The binder covered a largely helical face of small ribosomal subunit protein uS15 from Escherichia coli, along with the loop at its C-terminus. Hydrophobic patches on this surface lay among polar and charged side chains.

Target sequence: MSLSTEATAKIVSEFGRDANDTGSTEVQVALLTAQINHLQGHFAEHKKDHHSRRGLLRMVSQRRKLLDYLKRKDVARYTQLIERLGLRR

Starting binder, a nanobody: EVQLVESGGGLVQPGRSLTLSCAASGFTSKFAPDGWYRQAPGKQRELVAAIDIGGTDYADSVKGRFTISRDNAKNSIYLQMNSLRPEDTALYYCARSFVGLDGGPESYWGQGTQVTVSS

Backbone model:
């Protein structure tokens, strides 16, 4: 399950340095967060979809790796990103 | 921690319009998927409209009549209900759902606002 092209472009524009900044840690985390939250809504209606559940857990793990990396490299960027995304412990 | 408070319900005649508002507090994020649900007496709660960063979605019974929107600066979610029908009578709830850093699902619900459509 993936975001539409339009949703992806909005996230890149908001979190990237320019329209082509699809590889920055912030952009990748923002895309994963949007996909995770979108899939969470899907689970509420499709509780027995084991493939979607596995994908959700993989995306959460991927996001945690990226956030841990960002925290090691630049705590200020990490803190700002967490706040902008509304993530909590 | 997260609180949702609905408002704007009331008694209206068929064919009229209402705007429901949902004020969220304690936590702000435009990435949280938000929704409006309704529950008529003796029936199960059903999704009416949903909004996330990817767009909006609606129950077939309200398409073309209801519009969900939100104002992220005010942390508020809205439901514009046009051409109201008696079958729209229900207790309307806003809800916010997301998956946090730890991966656990989190869903937050308001107490509801009553909408009654009767002539």
């Amino acid at each position: 399950m993936s975001l539409s092209t339009e949703a992806t472009a909005k996230i890149v524009s908001e979190f990237g340095r320019d329209a082509n900044d699809t590889g920055s840690t912030e952009v990748q985390v923002a895309l994963l967060t949007a996909q995770i939250n979108h899939l969470q809504g899907h689970f509420a209606e499709h509780k027995k979809d084991h493939h979607s559940r596995r994908g959700l857990l993989r995306m959460v793990s991927q996001r945690r790796k990226l956030l841990d990396y960002l925290k090691r490299k630049d705590v200020a960027r990490y803190t700002q990103l967490i706040e902008r995304l509304g993530l909590r412990r | 921690e997260v609180q949702l408070v609905e408002s704007g319900g009331g008694l209206v005649q068929p064919g009229r319009s209402l705007t429901l508002s949902c004020a969220a507090s304690g936590f702000t994020s435009k990435f949280a998927p938000d929704g409006w649900y309704r529950q008529a007496p003796g029936k199960q709660r059903e999704l009416v409209a949903a909004i996330d960063i990817g767009g909006t979605d609606y129950a077939d019974s309200v398409k073309g009549r209801f519009t969900i929107s939100r104002d992220n600066a005010k942390n508020s979610i809205y439901l514009q209900m046009n051409s109201l029908r008696p079958e729209d009578t229900a207790l309307y709830y806003c809800a916010r759902s997301f998956v946090g850093l730890d991966g656990g699902p989190e869903s937050y619900w308001g107490q509801g606002t009553q909408v009654t459509v009767s002539s």

Numbering is sequential along each chain, not by an antibody scheme. All structures and effects came from computational prediction, not measurement.

At the outset, binder Phe31 in CDR1 lay against target Phe15, Ala30, Thr33, Ala34 and Leu85. In CDR3, binder Val99 met target Ile36 and Gln40, and binder Leu101 met target Leu87. Each candidate was built on the best design so far, called the parent, and compared with it.

The candidate p.Ile53Phe + p.Asp57Asn left computed binding about the same. In CDR2, the ring kept isoleucine's contact with target Ile11 and added Lys10, while neither residue at binder position 57 engaged the target consistently. The parent was kept.

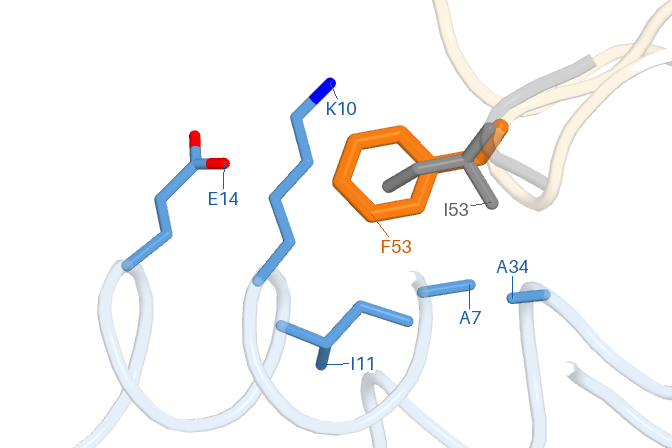
The p.Ile53Phe substitution, with the old side chain gray, the new one orange, and target Ala7, Lys10, Ile11, Glu14 and Ala34 blue. These views use one predicted model apiece and draw its polar contacts as dashes; a bond that most other predictions lack is treated as absent in the text.

With p.Phe98Gln, predicted binding was essentially unchanged. This CDR3 position traded a glancing contact with target Asn37 for a hydrogen bond to the target Gly86 backbone, while binder Phe31 lost target Thr33. The substitution was set aside.

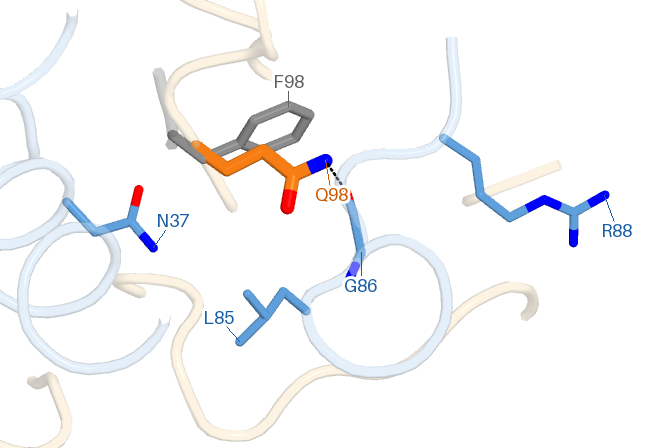
The p.Phe98Gln substitution near target Asn37, Leu85, Gly86 and Arg88.

The p.Phe27Tyr candidate was predicted to bind about as well as the parent. The CDR1 ring still rested on target Gly86, and tyrosine added a hydrogen bond to the target Leu85 backbone. That bond brought no evident benefit, and the parent stayed.

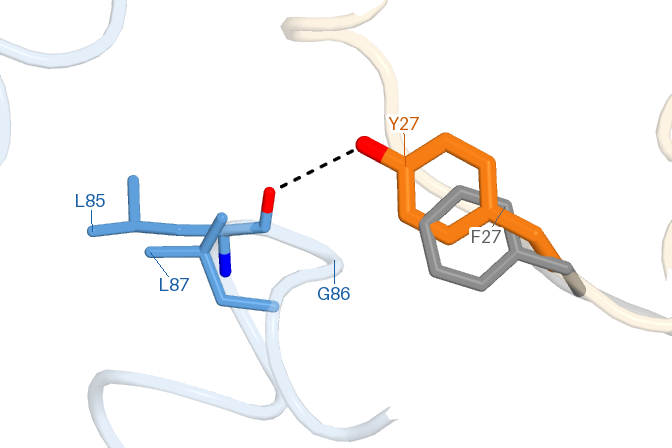
The p.Phe27Tyr substitution beside target Leu85, Gly86 and Leu87.

Introducing p.Phe98Asp gave a poorer predicted binder. Phenylalanine had grazed target Asn37, but the aspartate variant could not be placed reliably, so contacts offered no explanation.

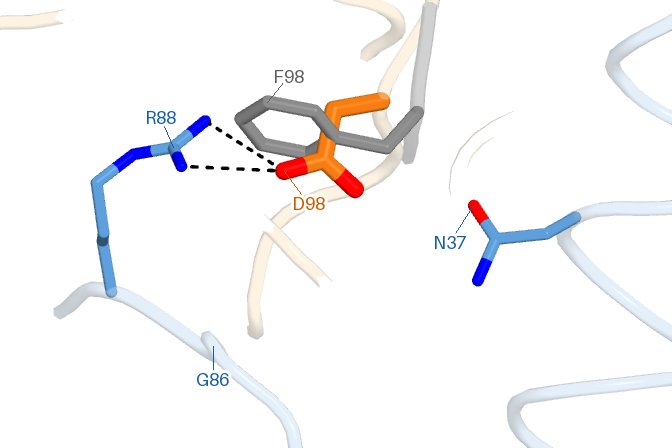
The p.Phe98Asp substitution with target Asn37, Gly86 and Arg88.

With p.Lys30Arg + p.Pro33Asn, computed binding went up sharply, and this candidate became the parent. Arginine preserved lysine's salt bridge to target Glu14, though it sat near the like charge of target Lys10. Proline had leaned on target Asn37, whereas asparagine met His38 and Gly41. Elsewhere, binder Ile53 reached target Ala34, and binder Val99 gained contact with target Val60 and a backbone hydrogen bond to Arg63. Removing the rigid proline may have let CDR1 settle, but neither substitution was tested alone.

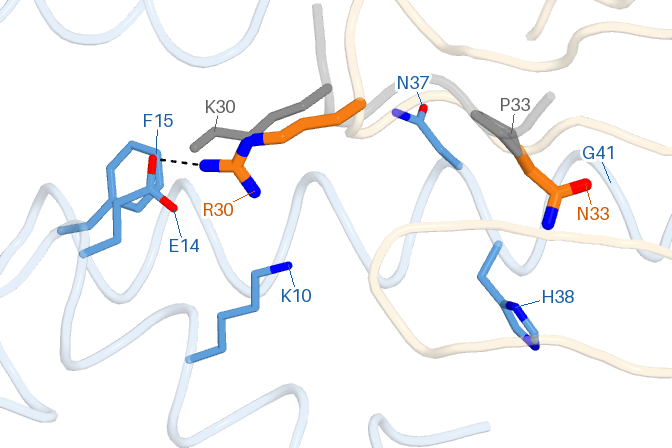
The p.Lys30Arg + p.Pro33Asn pair with target Lys10, Glu14, Asn37, His38 and Gly41.

The p.Phe98Val candidate was predicted to bind far worse. In this parent the ring lay against target Arg89; valine only brushed target Asn37. The binder shifted, and its Val99 lost target Val60. Since glutamine had been tolerated earlier and aspartate had not, side-chain reach may have mattered more than aromaticity.

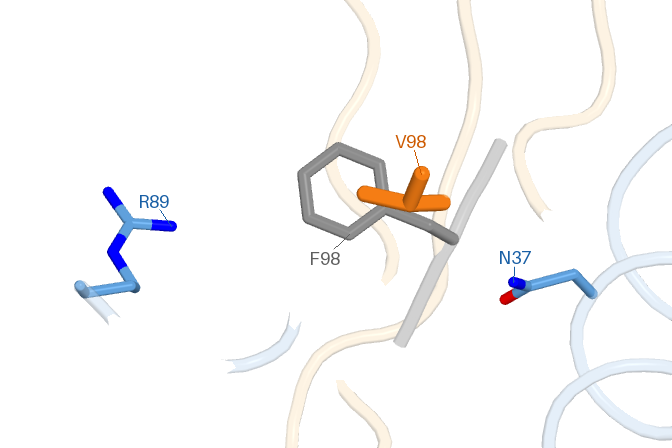
The p.Phe98Val substitution with target Asn37 and Arg89.

With p.Phe31Ile + p.Ser107Lys, computed binding went down. Isoleucine retained target Thr33, Ala34 and Leu85 but lost Phe15, Ala30 and the backbone hydrogen bond to Asn37, suggesting that it underfilled the hydrophobic patch. Binder position 107 exchanged a hydrogen bond to target Gln40 for contact with His42 and a salt bridge to Glu45. The binder also moved, and the substitutions' effects could not be separated.

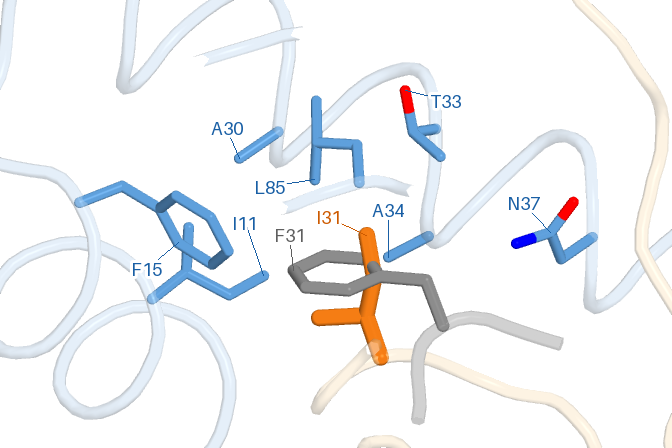
The p.Phe31Ile substitution among target Phe15, Ala30, Thr33, Ala34, Asn37 and Leu85.

The substitution p.Ser97His produced a better predicted binder and was carried forward. In CDR3, serine had contacted target Gln40; histidine covered Gly41 as well. Glycine leaves room on a helix surface, which the flat ring plausibly filled. Binder Asn33 and Phe98 also gained contact with target Asn37, although binder Val99 lost target Val60.

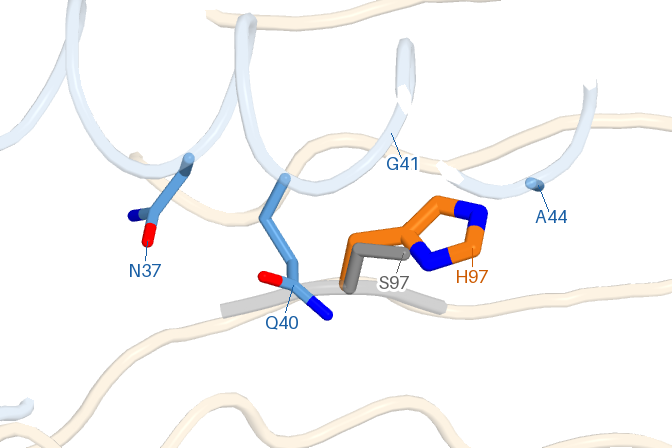
The p.Ser97His substitution beside target Asn37, Gln40, Gly41 and Ala44.

For p.Gly54Asp + p.His97Val, computed binding went down. Where glycine had skimmed the target's N-terminal region, aspartate contacted target Leu3, Ser4 and His38 and hydrogen-bonded to Ser4. Valine, however, gave up histidine's close fit over target Gln40 and Gly41, and binder Phe31 lost its backbone hydrogen bond to target Asn37. Those losses may have outweighed the new CDR2 contacts.

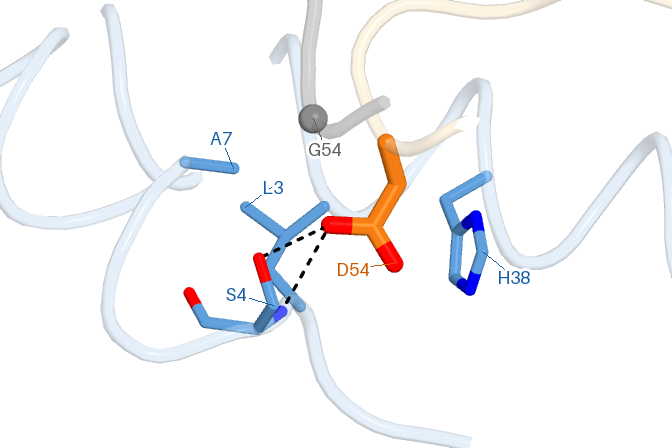
The p.Gly54Asp substitution near target Leu3, Ser4, Ala7 and His38.

The candidate p.Ser29Lys + p.Gly103Met was predicted to bind worse. The hydrogen bond from binder position 29 moved from the backbone of target Leu85 to that of Gly86. Methionine found no lasting partner where glycine had grazed target Val60. Binder framework residues Tyr37 and Trp109 lost target Ala44, a possible cost that could not be assigned to either substitution.

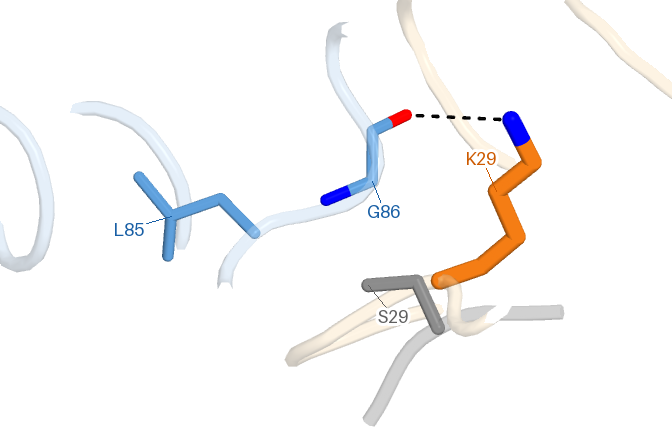
The p.Ser29Lys substitution beside target Leu85 and Gly86.

The candidate p.Ala32Leu + p.Ile53Phe was predicted to bind better and became the parent. Leucine, like alanine, only brushed target Asn37. Phenylalanine kept target Ile11 and Ala34 and extended over Ala7 and Lys10. Binder Val99 regained target Val60, while binder Phe98 lost target Asn37, Gly86 and Leu87. Broader helix coverage may have helped, but p.Ile53Phe had brought no gain alongside p.Asp57Asn, so its partner or the changed parent probably mattered.

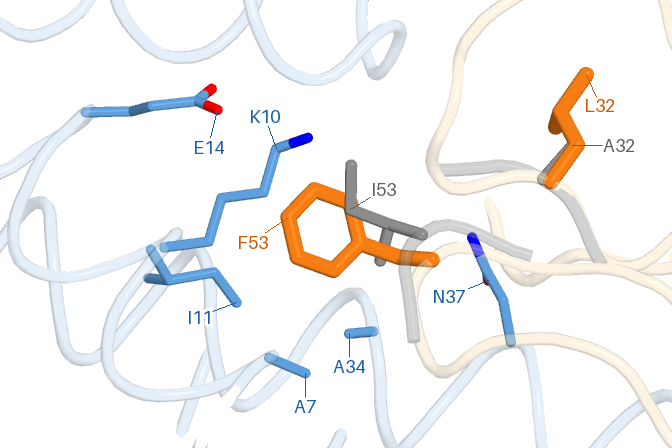
The p.Ala32Leu + p.Ile53Phe pair with target Ala7, Lys10, Ile11, Ala34 and Asn37.

With p.Gly100Tyr, computed binding went down. Tyrosine reached target Arg89, but glycine's backbone hydrogen bond to target Arg63 disappeared, and binder Val99 lost target Gln40. This stretch of CDR3 may have needed glycine's flexibility.

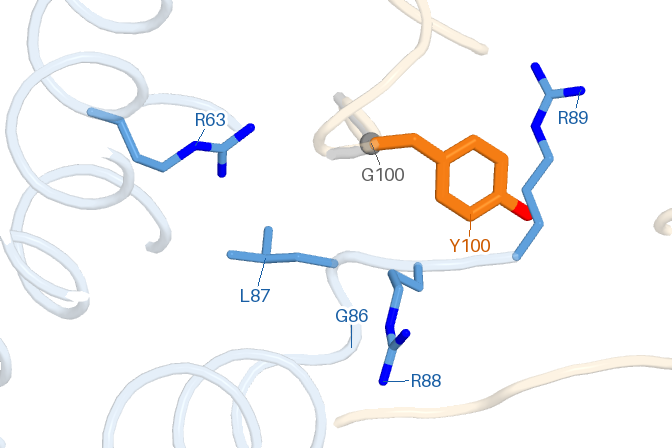
The p.Gly100Tyr substitution near target Arg63, Leu87 and Arg89.

Combining p.Phe31Asp + p.Asp102Thr made a much poorer predicted binder. Aspartate kept target Thr33, Ala34 and the backbone bond to Asn37 but lost Phe15, Ala30 and Leu85. Binder position 102 remained in marginal contact with target Arg64. A short, charged side chain on a hydrophobic patch was the likelier cause, though it was not isolated.

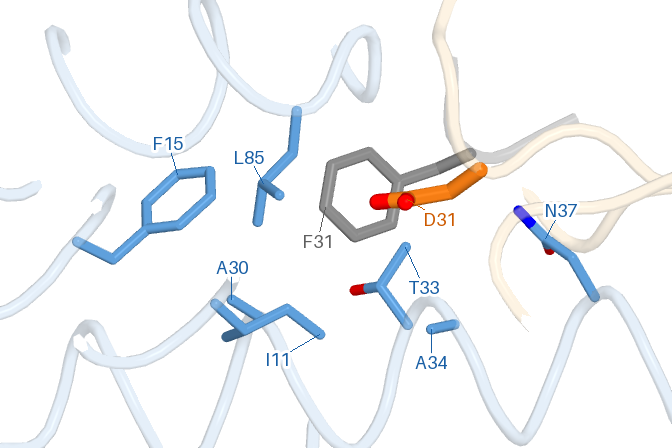
The p.Phe31Asp substitution among target Phe15, Ala30, Thr33, Ala34, Asn37 and Leu85.

For p.Gly100Asn + p.Pro105Asn, computed binding went down steeply. Binder position 100 kept its backbone bond to target Arg63, and position 105 drew closer to target Gln40, so local contacts did not explain the drop. Elsewhere, binder Tyr37, Phe53 and Val99 lost target Ala44, Ala34 and Val60, respectively. Replacing both glycine and proline may have altered the loop's shape.

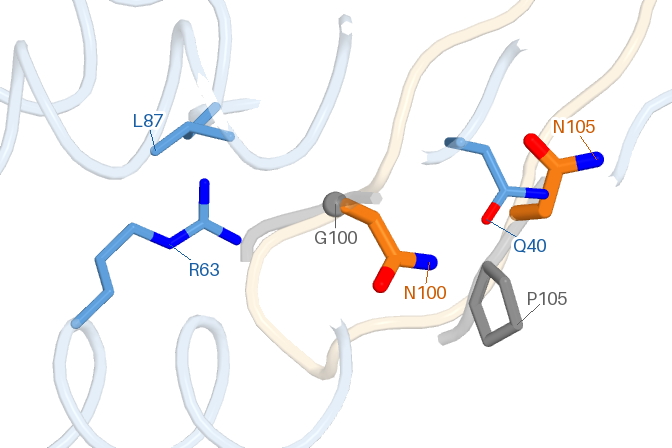
The p.Gly100Asn + p.Pro105Asn pair with target Gln40, Arg63 and Leu87.

The candidate p.Asn33His + p.Asp52Pro was predicted to bind much worse. Binder position 33 moved from target Asn37 to His38 and Gly41. Proline touched target His38 but could not supply aspartate's hydrogen bond, and neighbouring binder Phe53 lost target Ala34. Disruption of CDR2 was plausible, although either substitution could have contributed.

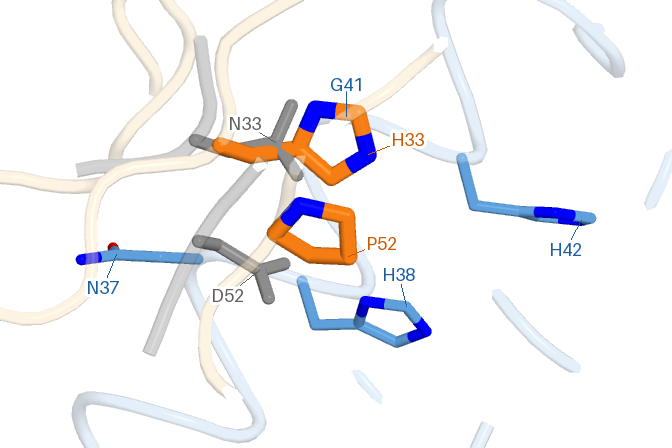
The p.Asn33His + p.Asp52Pro pair beside target Asn37, His38, Gly41 and His42.

The pairing p.Arg30Phe + p.Leu101Val yielded a poorer predicted binder. Phenylalanine forfeited the salt bridge to target Glu14 and found no stable replacement. The shorter valine kept target Leu87 but lost Ile82 and a backbone hydrogen bond to Arg64. Either loss could have accounted for the decline.

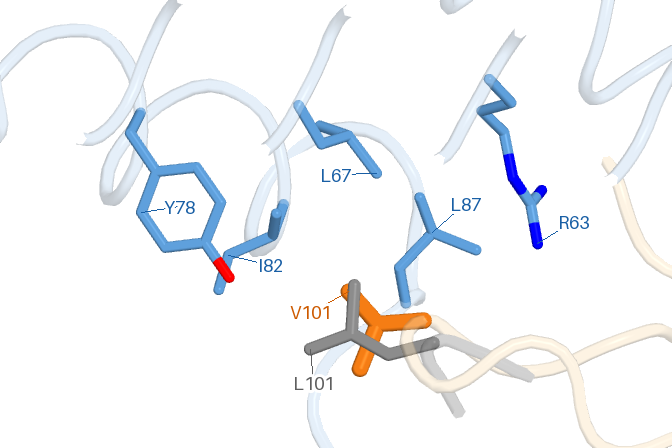
The p.Leu101Val substitution among target Arg63, Leu67, Tyr78, Ile82 and Leu87.

The best design overall carried p.Lys30Arg + p.Ala32Leu + p.Pro33Asn + p.Ile53Phe + p.Ser97His. It was predicted to bind far better than the starting nanobody, with a confidently modelled interface.

Final sequence: EVQLVESGGGLVQPGRSLTLSCAASGFTSRFLNDGWYRQAPGKQRELVAAIDFGGTDYADSVKGRFTISRDNAKNSIYLQMNSLRPEDTALYYCARHFVGLDGGPESYWGQGTQVTVSS

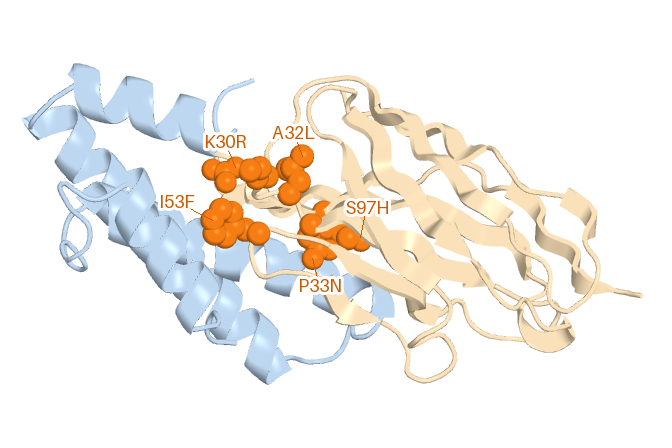
The final complex, with the target pale blue, the binder pale orange and side chains that differ from the start as orange spheres.

The predictions favored a hydrophobic centre: aromatic binder Phe31 on the patch around target Phe15, Ala30 and Leu85, binder Val99 against target Ile36 and Val60, and binder Leu101 long enough to reach target Ile82. Around it, they favored a positive residue at binder position 30 for target Glu14, a hydrogen-bonding aspartate at binder position 52 for target His38, and binder His97 over target Gln40 and Gly41. Binder Arg30 with Asn33, and Leu32 with Phe53, were supported only as pairs. Hydrogen bonds from the binder backbone to target Asn37, Arg63 and Arg64 completed the central interface.

The predictions disfavored short side chains at binder position 98 and replacement of binder Gly100. On evidence from paired substitutions, they also argued against shrinking or charging binder position 31 and placing proline at 52. New hydrogen bonds or salt bridges at the edge did not raise computed binding when central contacts were lost.